User: The target is the peptidase S7 domain of the Banzi virus genome polyprotein.

Target sequence: SGVLWDVPLAPKVEACEHLEDGVFRIIQKGLFGSSQVGIGVAKDGVFHTMWHVTRGAFLMHSGKQLTPTWGSVRKDLVCYGGTWKLDGAWNGVDEVQLIAVPPGKPATNVQTKPGTFVLPTGDEAGAVLLDFPSGTSGSPIIDRHGNILGLYGNGIVLENGAYASAISQAQPGSVAEVET

Starting minibinder: GKKKEEEKEEDKNTGVIDLSNPEQVVNFIQSMEIFESPLDKETREKFVRKAKEAGDDKEKLKEVLEEFLEEIKDNDELYKEWKEFIEEMIEALN

Co-folded model of the target and the binder:
Amino acid sequence: SGVLWDVPLAPKVEACEHLEDGVFRIIQKGLFGSSQVGIGVAKDGVFHTMWHVTRGAFLMHSGKQLTPTWGSVRKDLVCYGGTWKLDGAWNGVDEVQLIAVPPGKPATNVQTKPGTFVLPTGDEAGAVLLDFPSGTSGSPIIDRHGNILGLYGNGIVLENGAYASAISQAQPGSVAEVET
Amino acid sequence: GKKKEEEKEEDKNTGVIDLSNPEQVVNFIQSMEIFESPLDKETREKFVRKAKEAGDDKEKLKEVLEEFLEEIKDNDELYKEWKEFIEEMIEALN
């Protein structure tokens, strides 16, 4: 069927008035210069990313300051400007697409079938075997309908050397909701 | 000059973290109150108070960050996640 390249999260509107849905690069300016440390996803006025990308630091966008409003070190997630708005979940069956936004390169959609892996928390979860530079963390993983299933970037290196990233999502009580 | 123009072009669909801004230290410490974290509440509140008392005094802010690193040094999970970032903040305050 169709390619999911037409994702509603690719707008190019100023965030000064409000954050339009879209994918953003996160640039860290330090003593020795600037680098892309990750990606964030704006949806419904809230900016979402991996915790290890920002560590809760405030962000400047178009002269406005965004401060964190929720985060979890254990889930490796953080958001800015409201409560977490990403609500998709991998259905365990379908292929997904990573909208990868690597440093210095345009976004590219990569379709893959997730596997099931044991996360550092001990939970079983879907993961994608896709390896991108570290500044790609926070890139969204979507289904064929454009629902954001989670964010890329919290993963492990498997015994065979492959990198597996969890489909990271903030669903309170999701572990307790998993039945056998 | 040209650097200013490059920074303007970076504003579209870009969020910027400026580690040289002393307000980042205060924000970093204060944000711990909202995170689901293994760091206990009493410790978080202590460091929020220390950071607020330091204000924009760079030497005091560095002391707060160094003390915080020592506080989490024996917690492998926290230390792994925060050490490098905190050290970059300390360096940026020089």

Expert: All structures and binding changes here are computed predictions, not laboratory measurements.

User: Binder W82 rests against target W51. Does W82R leave binding better or worse than at the start?

Expert: Neither; predicted binding looks about equal, so the starting design stays. Arginine still lies against target W51, suggesting that this contact does not require an aromatic ring.

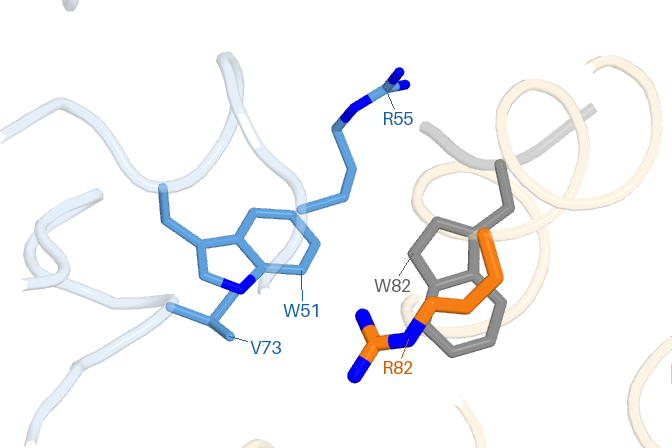
W82R is shown near target W51, R55 and V73, with the old side chain gray, the new one orange and target residues blue. Here and below, any dashes link polar atoms that lie close in one sampled model; the description keeps to bonds found in a majority of the models.

User: I'm deciding whether to order the T14W mutant. Binder T14 touches target I27 and hydrogen-bonds through its backbone to H61. Is the mutant better or worse?

Expert: Worse; predicted binding drops. Tryptophan reaches a hydrophobic target patch including L19, F24, F47 and L66, but binder N13 and G15 lose their backbone bonds to target R25. Fitting the ring probably disturbs the strand pairing.

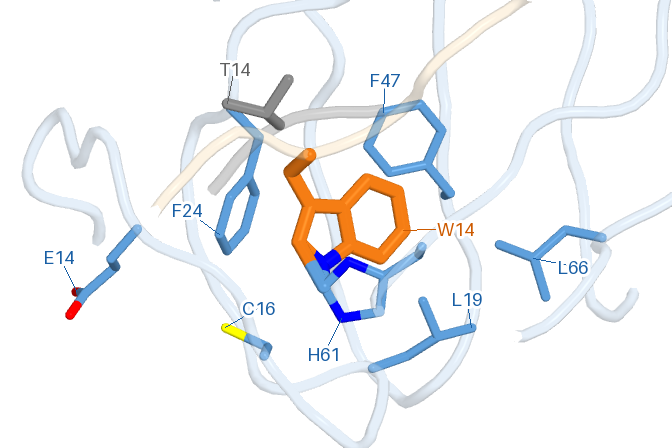
T14W is shown with target L19, F24, F47, H61 and L66.

User: Binder N13 hydrogen-bonds to the target's V23 backbone, touches F24 and pairs with R25. What happens with N13E?

Expert: Binding is predicted to weaken. Of those contacts, only the backbone pairing with target R25 survives. Glutamate's side chain cannot donate a hydrogen bond as asparagine's can, and it may also be too long.

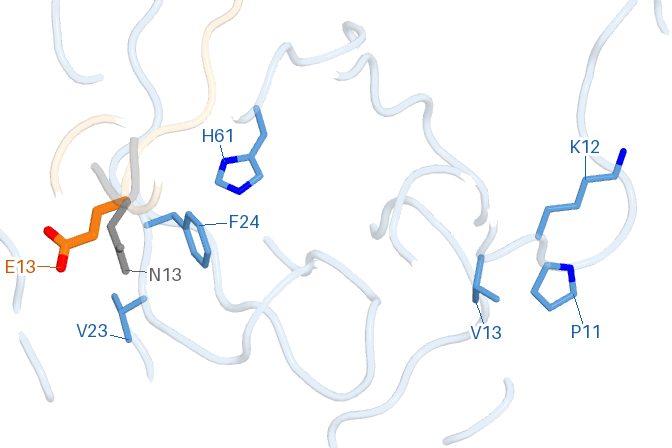
N13E is shown near target V23, F24 and H61.

User: Should I expect N13Q, at that same site beside target V23 and F24, to boost binding?

Expert: No, expect a decline. Glutamine keeps an amide yet loses the same contacts, so length probably matters more than charge here.

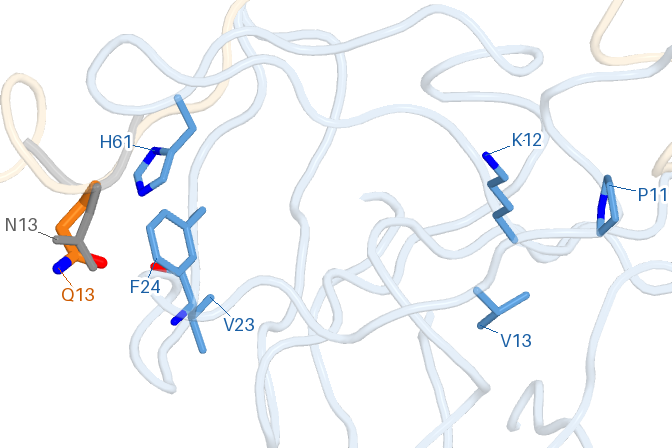
N13Q is shown near target V23, F24 and H61.

User: Binder E10 has no stable target contact, and W82 meets target W51. Is binding gained or reduced with E10Q plus W82Y?

Expert: Gained, in the prediction, making this the best design so far. Binder Y82 contacts target W51 and R55, while Q10 only grazes target S62. Tyrosine may fit that surface better, but neither edit is tested alone.

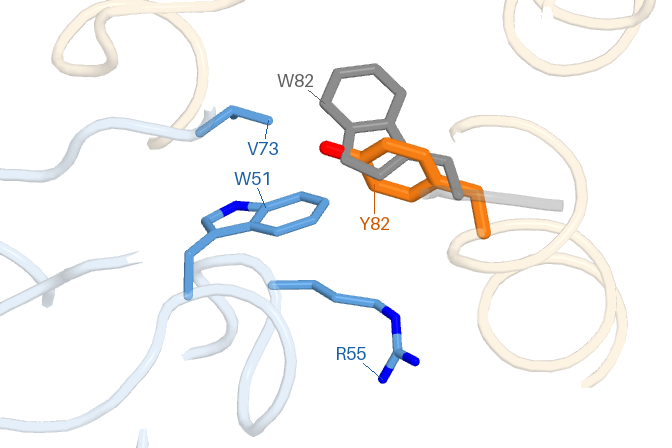
W82Y is shown with target W51, R55 and V73.

User: Binder I17 nestles among target I26, Q28, T54 and L59, N27 touches target F58, and Y82 meets target W51 and R55. Tell me how I17W, N27I and Y82L together compare with the best design so far.

Expert: Predicted binding is far worse. The binder cannot be placed reliably, so there are no new contacts to interpret. Tryptophan may overfill the space around position 17, though the other edits could contribute.

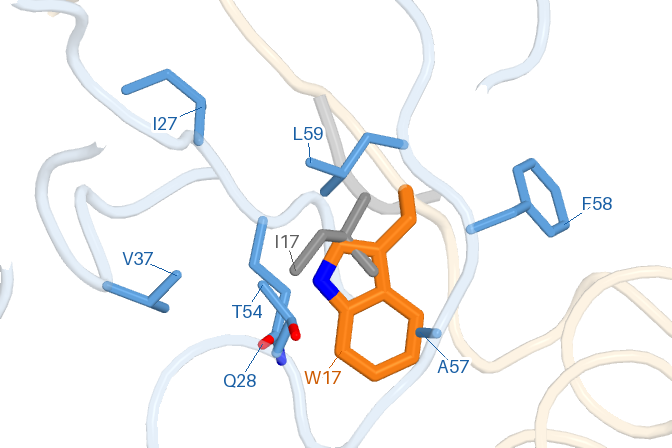
I17W is shown with target Q28, V37, T54 and L59.

User: I'm considering ordering E36D. Binder E36 hydrogen-bonds to target G71, S72 and V73 and forms a salt bridge with R74. Better or worse?

Expert: Better; modelled binding improves, and E36D joins the best design so far. Aspartate keeps the hydrogen bonds but gives up the salt bridge. A shorter side chain may sit more comfortably here, although the contacts do not explain the gain.

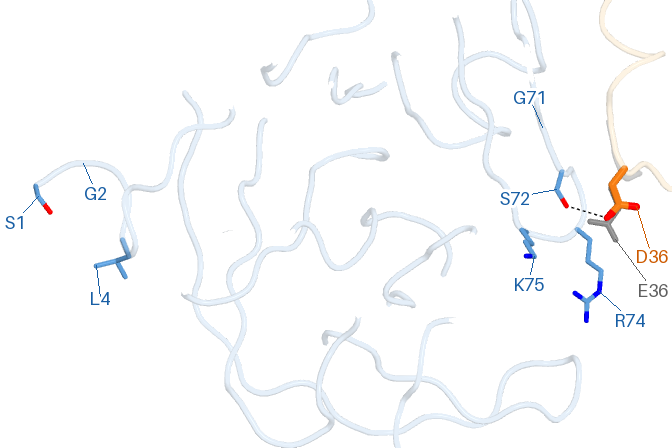
E36D is shown beside target G71, S72 and R74.

User: Binder G15 pairs with the backbone of target R25 and I27, and F85 touches target Q28 and R55. What happens if we go with G15L and F85W?

Expert: Computed binding gets much weaker. Leucine reaches target F24, F47, L59, H61 and L66, while tryptophan retains only R55. Binder T14 loses its bond to target H61, and binder S31 its bond to target G56. Either larger side chain could be displacing its neighbours.

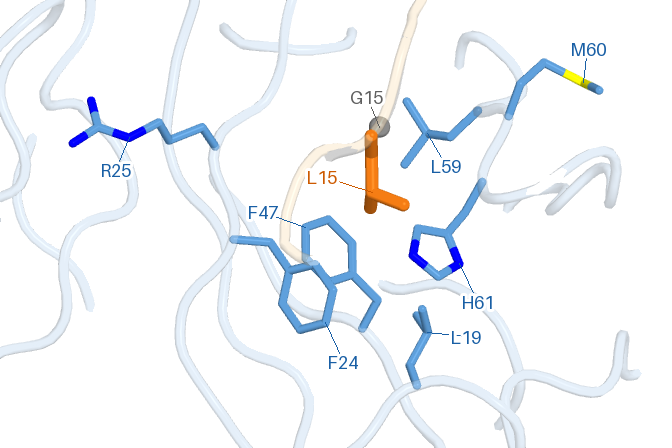
G15L is shown among target F24, F47, L59 and H61.

User: Binder T14, V16 and E23 lie against target I27, K29 and F58, respectively. Should I expect a boost from T14L, V16I and E23H?

Expert: No, a decline is predicted. Binder L14 loses target I27, I16 picks it up, and H23 stays on target F58. Together with T14W, this hints that threonine, a good strand former, suits position 14, but the cause is not isolated.

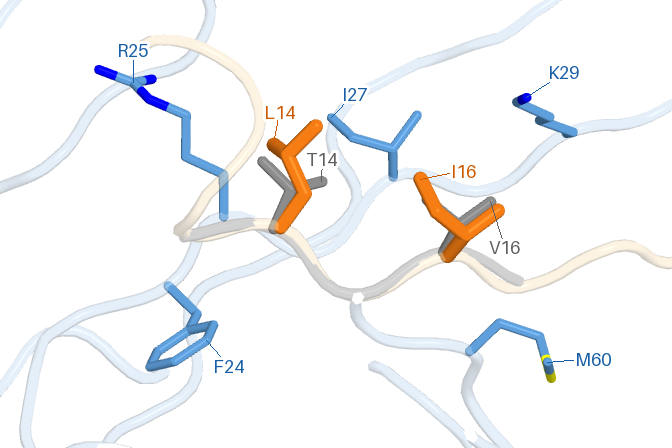
V16I and T14L are shown with target F24, I27, K29 and M60.

User: Binder G15 and L19 pair with the target strand spanning R25 to K29, while F35 sits among target W51, G56, P68, G71 and V78. Is binding gained or reduced with G15I, L19I and F35A?

Expert: Reduced, according to the prediction. Binder I15 enters the patch around target F24 and F47, and I19 adds target G30, but A35 reaches only target W51 and V73. Removing the ring from its pocket plausibly outweighs any added packing.

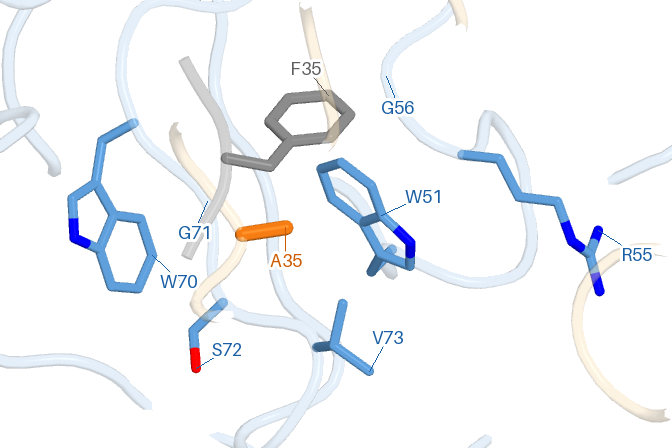
F35A is shown with target W51, G56, G71 and V73.

User: Binder G15 pairs with target R25 and I27, N27 touches target F58, and S31 meets target G56 and P68. Do G15E, N27T and S31W leave binding better or worse?

Expert: Far worse in the model, and the binder shifts position. Binder E15 hydrogen-bonds to target H61 beside F24 and F47, T27 adds target A57 and P68, and W31 trades target G56 for the target's N-terminal stretch. A charge in a hydrophobic patch may be costly, as may the bulk at 31.

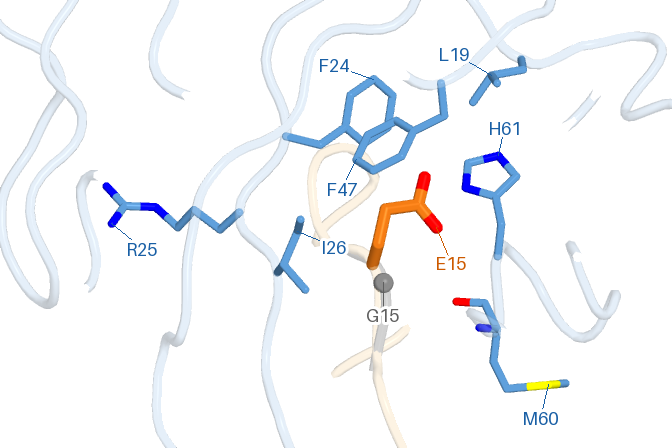
G15E is shown among target L19, F24, F47 and H61.

User: Binder D36 hydrogen-bonds to target G71, S72 and V73. If I order D36T, is it better or worse than the best design so far?

Expert: Worse; binding is expected to drop. Threonine loses those bonds and touches target E177 instead. Since glutamate and aspartate both hold them, this loop may need a negative charge or may tolerate branching near the backbone poorly.

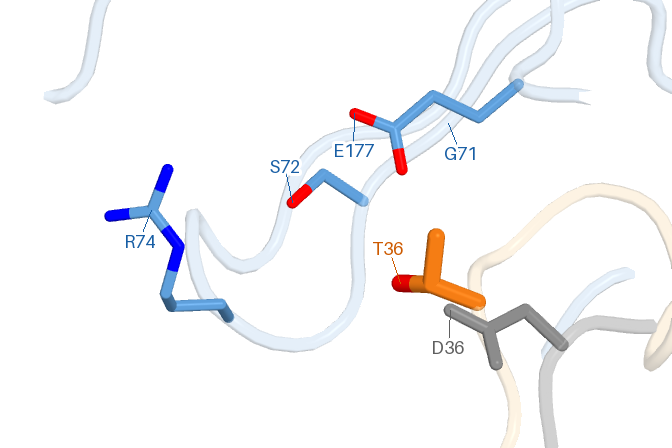
D36T is shown with target G71, S72, R74 and E177.

User: Binder N13 contacts target V23, F24 and R25, and F35 fills the pocket between target W51 and V78. What happens with N13D plus F35A?

Expert: Predicted binding weakens. Binder D13 keeps only its backbone pairing with target R25, and A35 touches only target W51. Aspartate has asparagine's length without its hydrogen-bond donor, and alanine leaves the pocket largely empty, so either could be responsible.

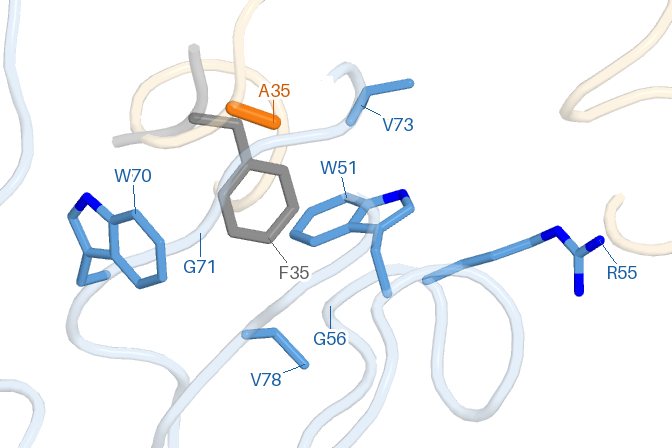
F35A is shown with target W51, G56, G71 and V78.

User: Binder G15 makes only backbone bonds to target R25 and I27, K41 has no lasting contact, and Y82 touches target W51. Should I expect G15I, K41E and Y82R to boost binding?

Expert: Yes, a boost is predicted, and all three are kept. Binder I15 preserves the pairing and packs against target L19, F24, F47, L59 and H61. Binder E41 makes no stable contact, and R82 stays on target W51. The binder also shifts, and its E88 forms a salt bridge with target R55. Filling the hydrophobic patch is a plausible reason, but G15I also appears in a weaker mutant and is never tested alone.

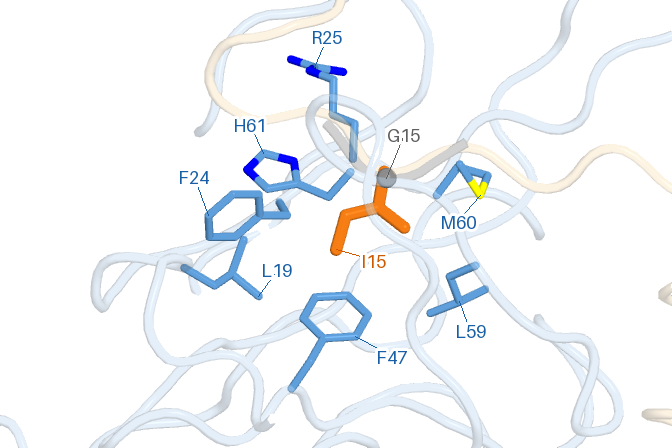
G15I is shown among target L19, F24, F47, L59 and H61.

User: Which design is best overall, and what does this target want?

Expert: That last mutant is best, with predicted binding far better than at the start. Relative to the starting sequence, it carries E10Q, G15I, E36D, K41E and W82R.

Final sequence: GKKKEEEKEQDKNTIVIDLSNPEQVVNFIQSMEIFDSPLDEETREKFVRKAKEAGDDKEKLKEVLEEFLEEIKDNDELYKERKEFIEEMIEALN

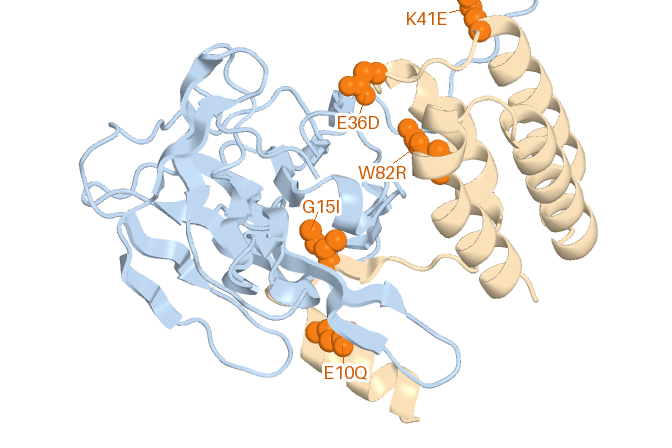
The final complex is shown with the target pale blue, the binder pale orange and side chains that differ from the start as orange spheres.

The predictions favor a binder strand, around positions 13 to 17, paired with target R25 to K29 on one side and M60 and H61 on the other. It does best with asparagine's short amide at 13, threonine at 14, and isoleucines at 15 and 17 against hydrophobic target surfaces.

Beyond the strand, the best design surrounds target F58 with polar residues at 23, 24 and 27. It sets hydrophobic I34 against target P68 to W70, aromatic F35 between target W51 and V78, and a short acid at 36 beside target S72. Binder position 82 seems more forgiving, meeting target W51 with either an aromatic ring or arginine.

The predictions disfavor longer side chains at 13, tryptophan at 14 and threonine at 36. With less certainty, because these come with other edits, they also disfavor aspartate at 13, leucine or glutamate at 15, tryptophan at 17 and alanine at 35. Extra packing appears most useful when the strand keeps its hydrogen bonds.